User: Which surface of the target does this minibinder cover? The target is a Ubiquitin 3 binding protein But2 C-terminal domain-containing protein from Massarineae, and the binder has 94 residues.

Target: MKSFAIAALLGLTSAAPTALTKRWPSEPAIITPTYISHYNLGTGGLVYNPATGAAHFDALSTISAFSVPAGIEGKKCSLHFYLDPTDSTAAVSGSGGVQVFSTHQVPPAYDVESWGPPGNQRNQHYGNFKVHTGYANVDDWPRLLEDFKCPAEGEYGFEVVAKWATGIEWDAGLSGLYMKYE

Starting binder: MSAREEIEEQLKDVKDLDVEDFVEVIEEEAEELLKRNPDKYDEEEIERFLDEFDVETYEDVVELLEKLDNFMTQEDFIEFMKNVRDALKERKNQ

Computed backbone of the complex, before any changes:
Amino acid sequence: MKSFAIAALLGLTSAAPTALTKRWPSEPAIITPTYISHYNLGTGGLVYNPATGAAHFDALSTISAFSVPAGIEGKKCSLHFYLDPTDSTAAVSGSGGVQVFSTHQVPPAYDVESWGPPGNQRNQHYGNFKVHTGYANVDDWPRLLEDFKCPAEGEYGFEVVAKWATGIEWDAGLSGLYMKYE
Amino acid sequence: MSAREEIEEQLKDVKDLDVEDFVEVIEEEAEELLKRNPDKYDEEEIERFLDEFDVETYEDVVELLEKLDNFMTQEDFIEFMKNVRDALKERKNQ
Repeated sequence: MKSFAIAALLGLTSAAPTALTKRWPSEPAIITPTYISHYNLGTGGLVYNPATGAAHFDALSTISAFSVPAGIEGKKCSLHFYLDPTDSTAAVSGSGGVQVFSTHQVPPAYDVESWGPPGNQRNQHYGNFKVHTGYANVDDWPRLLEDFKCPAEGEYGFEVVAKWATGIEWDAGLSGLYMKYE
Repeated sequence: MSAREEIEEQLKDVKDLDVEDFVEVIEEEAEELLKRNPDKYDEEEIERFLDEFDVETYEDVVELLEKLDNFMTQEDFIEFMKNVRDALKERKNQ
């Protein structure tokens, strides 16, 4: 009950002007996910395109699906994680550490009770981020996050997996994993 | 398919071993995984997790392995599980 007064105070300020529309970093040559899926680490199931991304150790990870355009193959690509300062969903607990993996398959555009062949779908470890409001820091190896060869035109998945004791939540329309090419 | 399904399939013939055998083999194989994959994983975090996770029952072994899956690629987890299975079978046949 008492916390409602805090919400009312936030309502008195004008809504962040246009901050709630697709608010990925204003940078050239970025690719944002076409959708995300939650991967349930306990069941192997997928929930297609929830409004909130999440990564909670041993519970839930998020796979971002990217549509890579024609004409960038062989350029320098990088992966980044952004947590928009206006994202009211954003939460970081524990160290904020996450691992990024490519996936063998792009998750389908529908819910799945048990996805894929045995175990997880993680293909290659790209590196780690420490997530906080704003741009995540690249933490350690492998250092593919900052420099890898852009793939051919096509669909690709990248999974964000919480490190031990980490929990992260974000609004998929404002925040999350994105790719940049140069 | 979930990591639990893979774990249960790999361990079905060695469930009668003592929990201590599981813990020893899992720790040994995790160390080997880290040595074969330098700079791929956060070794300190994995080692700390293994030191702090208490195992008293077979269900705890399964939980430990499920949680270790969180750190690994699919190929590494599958190879790791096969190596754990093989080492446990060797202990059973001694």

Expert: The site consists of loops and parts of beta strands, mixing aromatic, polar and charged side chains. Every structure and outcome here is computed, and none is measured. Each mutant is made from the incumbent, the best design so far, and compared with it.

User: The binder's Asp39 sits in a loop, with no lasting target contact. With D39M, is binding tightened or loosened?

Expert: Seemingly neither, in the prediction. The binder repositions, but methionine finds no lasting partner either, and the starting design stays.

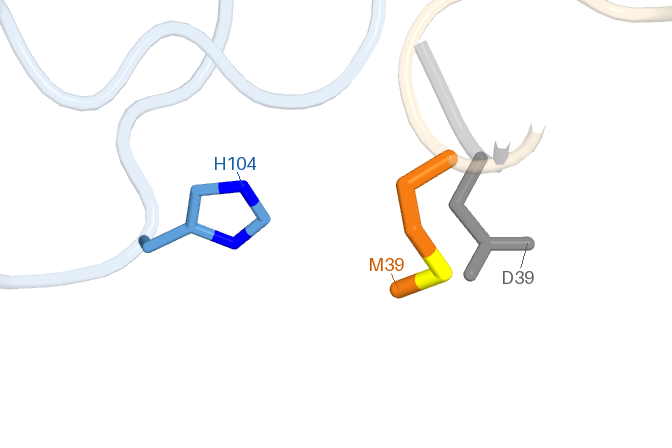
D39M near target His104, with the old binder laid onto the new pose, the old side chain gray, the new one orange and target residues blue. In every panel, a dashed line is a polar contact in that particular model; some don't hold up in repeat predictions, and the text doesn't count them.

User: Glu52, in binder helix 3, also lacks a steady partner. Does the E52D mutant lose affinity?

Expert: No, predicted affinity is preserved. The pose moves and the shorter acid remains unengaged. It isn't kept.

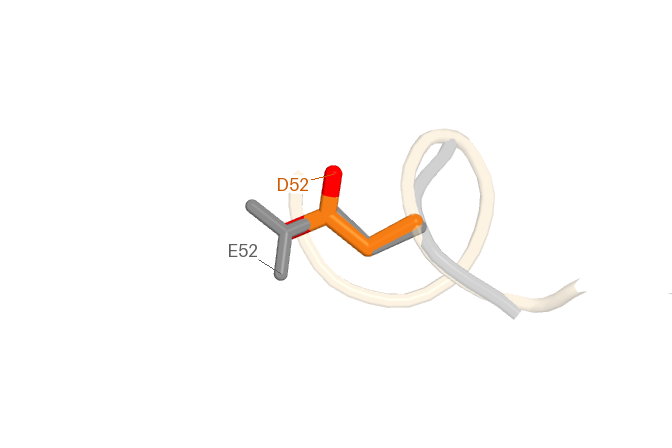
E52D, with the old binder laid onto the new pose.

User: Phe71, in binder helix 4, has no consistent contact with the target. Does F71Y improve binding, or is it a liability?

Expert: It's a predicted liability. The binder can't be placed confidently, so no contacts explain the added hydroxyl's cost.

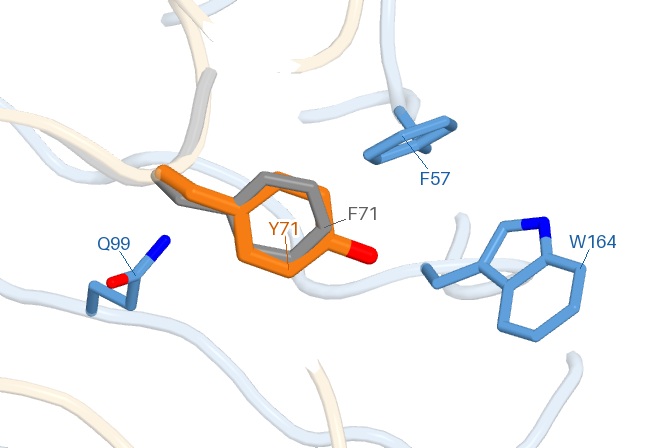
F71Y laid onto the earlier pose, with target Phe57, Gln99 and Trp164.

User: Next door in that helix, Asn70 grazes target Gln99. Is N70Y likely to make the binder stickier?

Expert: No, it's predicted to be less sticky, and no reliable pose emerges. The ring may be too bulky here.

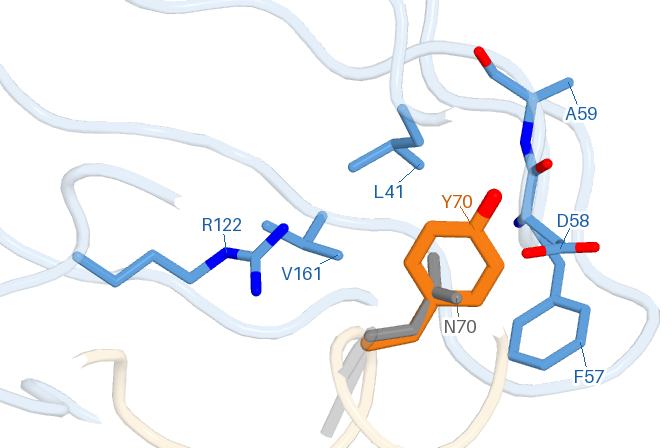
N70Y laid onto the earlier pose, near target Phe57, Asp58 and Arg122.

User: Glu45, in binder helix 3, has no regular partner on the target. With E45L, is binding tightened or loosened?

Expert: Neither, as modelled. Leucine rests against target Trp141 in a shifted pose, apparently without net benefit, and the incumbent stands.

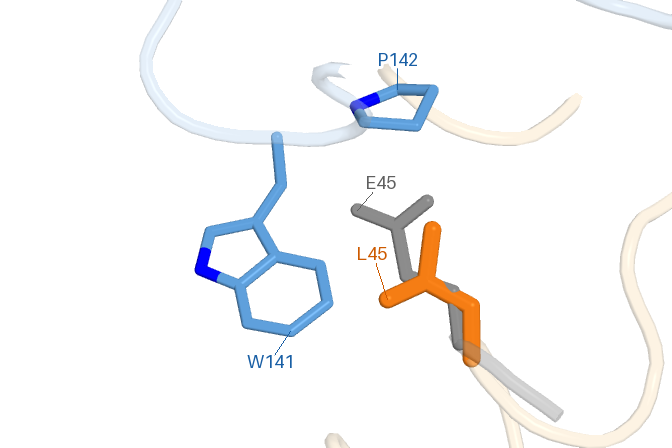
E45L with target Trp141 and Pro142, the old binder laid onto the new pose.

User: Met72, in a binder loop, has no firm hold on the target. Does the M72D mutant lose affinity?

Expert: Yes, computed affinity is lost, and the placement is uncertain. Perhaps this spot tolerates a negative charge poorly.

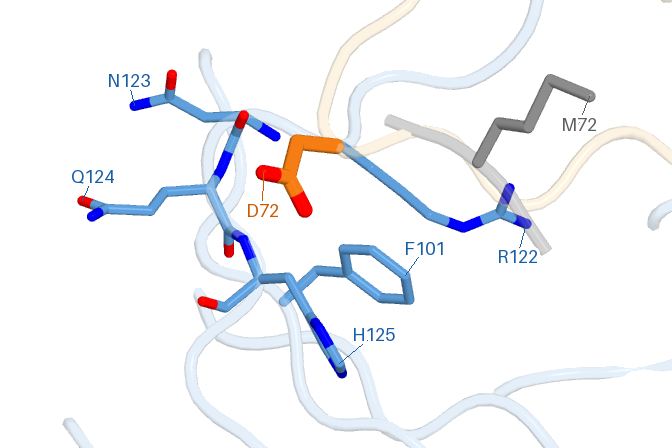
M72D laid onto the earlier pose, near target Phe101, Arg122 and His125.

User: Does M72E, a longer acid replacing that same methionine, improve binding, or is it a liability?

Expert: It's another predicted liability, again without a dependable pose. Both acids fare worse, suggesting that the trouble is the charge or the missing methionine.

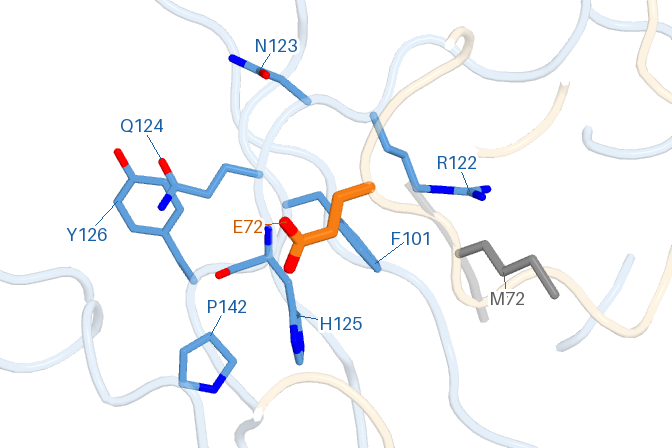
M72E laid onto the earlier pose, near target Phe101, Arg122 and Tyr126.

User: Glu66, in binder helix 4, makes no stable target contact. Is E66H likely to make the binder stickier?

Expert: Yes, it's predicted to be far stickier. The pose changes, and His66 hydrogen-bonds to target Asp58 and the backbone of target Leu41. Histidine can donate hydrogen bonds, whereas glutamate probably repels Asp58. This mutant becomes the incumbent.

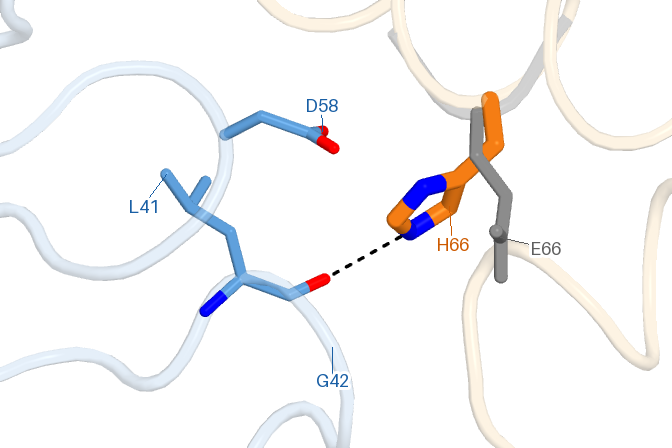
E66H with target Leu41, Gly42 and Asp58.

User: Arg48, in binder helix 3, brushes target Trp164. With R48E, is binding tightened or loosened?

Expert: Loosened, by the look of the prediction. Glutamate still skims Trp164, and binder Thr73 gains contact with target Arg122, so the contacts don't explain the loss.

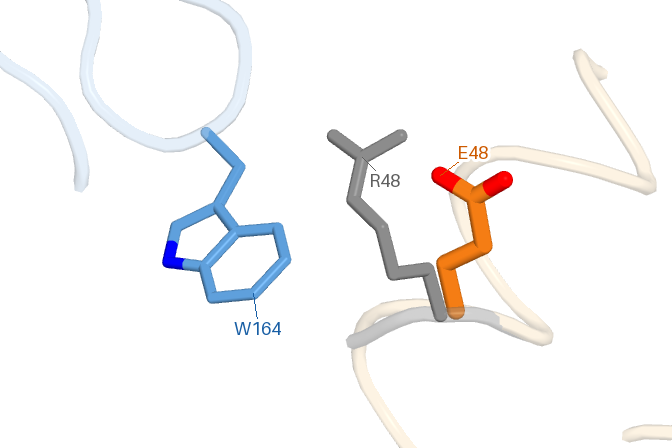
R48E with target Trp164.

User: Its neighbour in that helix, Phe49, lies against target Phe57 and Trp164. Does the F49W mutant lose affinity?

Expert: Yes, predicted affinity falls sharply. Tryptophan keeps both partners and reaches target Asp58, while hydrogen bonds to target Gly42 and Trp141 appear elsewhere. But binder His66 and Asn70 lose their hydrogen bonds to Asp58, and Asn70 leaves Phe57. The larger ring seems to disrupt that network.

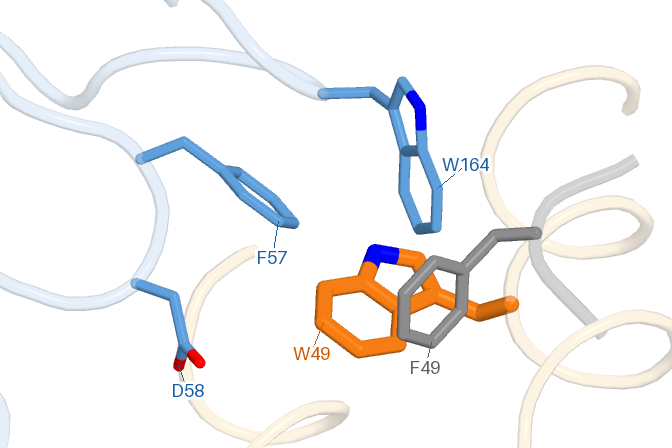
F49W with target Phe57, Asp58 and Trp164.

User: Glu6, in binder helix 1, rests on target Pro118. Does E6F improve binding, or is it a liability?

Expert: It improves modelled binding. Phenylalanine keeps the contact, and binder Met1 gains a backbone-to-backbone hydrogen bond with target Gly119. An aromatic face probably suits proline's nonpolar ring better than an acid does. The incumbent is now E6F/E66H.

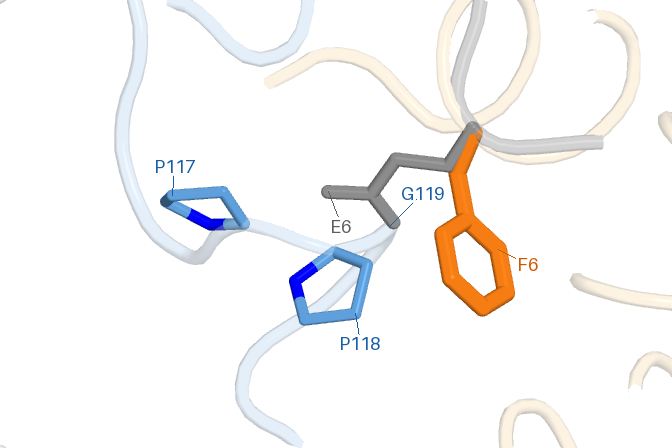
E6F with target Pro117, Pro118 and Gly119.

User: Lys40, in a binder loop, hydrogen-bonds through its backbone to target His125. Is K40L likely to make the binder stickier?

Expert: No, it's expected to be less sticky. The backbone bond survives, leaving the loss unexplained.

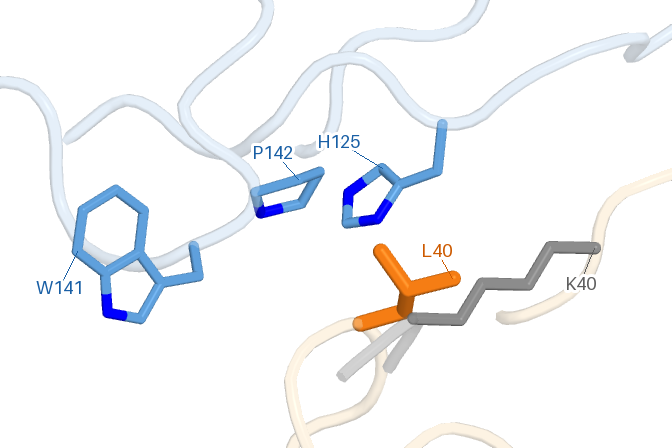
K40L with target His125, Trp141 and Pro142.

User: Asp18, in another binder loop, has no persistent target contact. With D18S, is binding tightened or loosened?

Expert: Seemingly neither, as computed. Serine stays unengaged, although binder Asp42 now meets target Trp141 and binder Thr73 meets target Gln124. The substitution isn't kept.

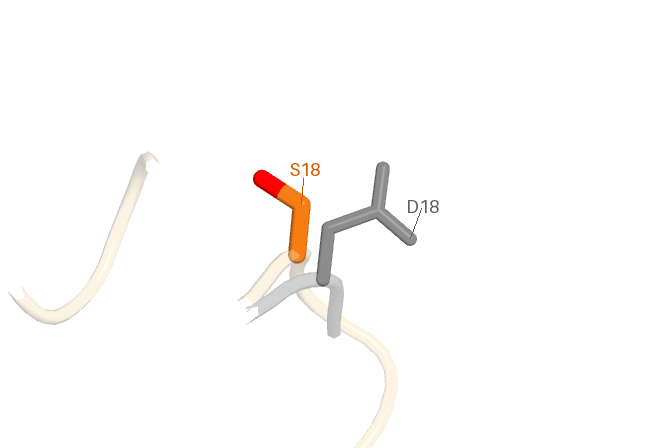
D18S, with no target residue close enough to draw.

User: Binder His66 bonds to target Asp58 and the backbone of target Leu41. Does the reversion H66E lose affinity?

Expert: Yes, much predicted affinity is lost, and no trustworthy pose remains even with binder Phe6 present. This supports the inference that Asp58 favors a hydrogen-bond donor over another acid.

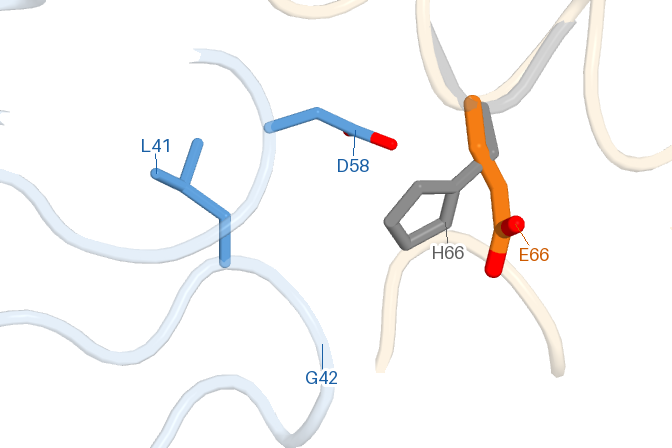
H66E laid onto the earlier pose, with target Leu41, Gly42 and Asp58.

User: Asp69, in binder helix 4, hydrogen-bonds to target Asn120 and, through its backbone, to target Arg122. Does D69P improve binding, or is it a liability?

Expert: It's a severe predicted liability, with no settled placement. Proline lacks both the carboxylate and the backbone amide hydrogen, and may distort the helix.

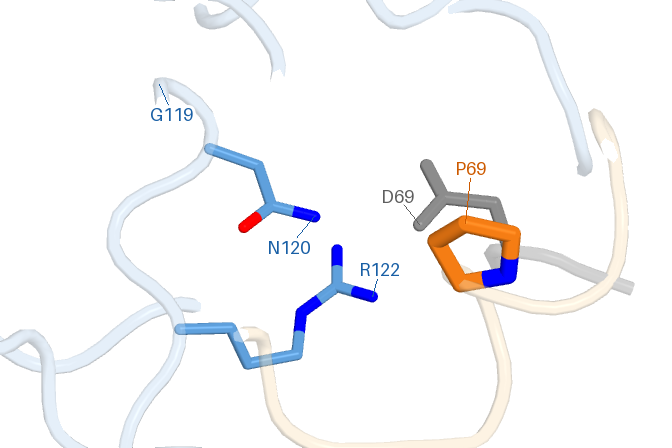
D69P laid onto the earlier pose, with target Gly119, Asn120 and Arg122.

User: Which design is best overall?

Expert: E6F/E66H, which has a confidently modelled interface and is predicted to bind far better than the start.

Final binder: MSAREFIEEQLKDVKDLDVEDFVEVIEEEAEELLKRNPDKYDEEEIERFLDEFDVETYEDVVELLHKLDNFMTQEDFIEFMKNVRDALKERKNQ

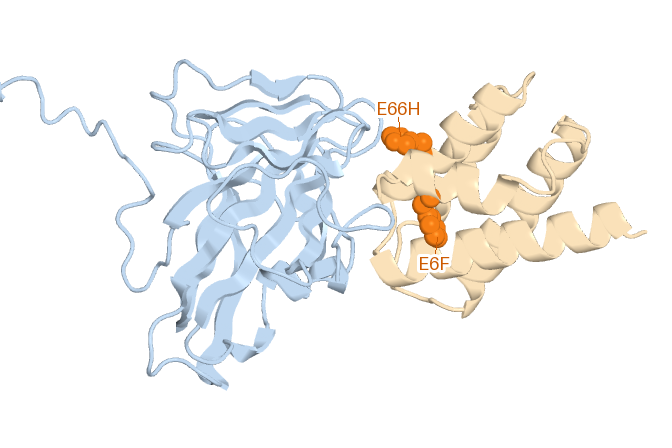
The final complex, target pale blue and binder pale orange, with the E6F/E66H side chains as orange spheres.

User: What does this target want from a binder?

Expert: Above all, the predictions favor histidine at binder position 66, bonding to target Asp58 and the Leu41 backbone. They also favor phenylalanine at 6 against target Pro118, and at 49 against target Phe57 and Trp164. Small polar side chains seem to suit 69 and 70, where aspartate bonds to target Asn120 and asparagine to target Asp58.

The final model also has salt bridges from binder Lys67 to target Asp58 and from binder Asp42 and Glu45 to target Lys163, while binder Gln74 bonds to target Asn120 and Arg122. No mutant isolates those contacts.

The predictions disfavor glutamate at binder positions 48 and 66, either acid at 72, proline at 69, tryptophan at 49 and leucine at 40. Tyrosine at 70 or 71 also fares worse, though, like the acids at 72, it is tried only in the starting design.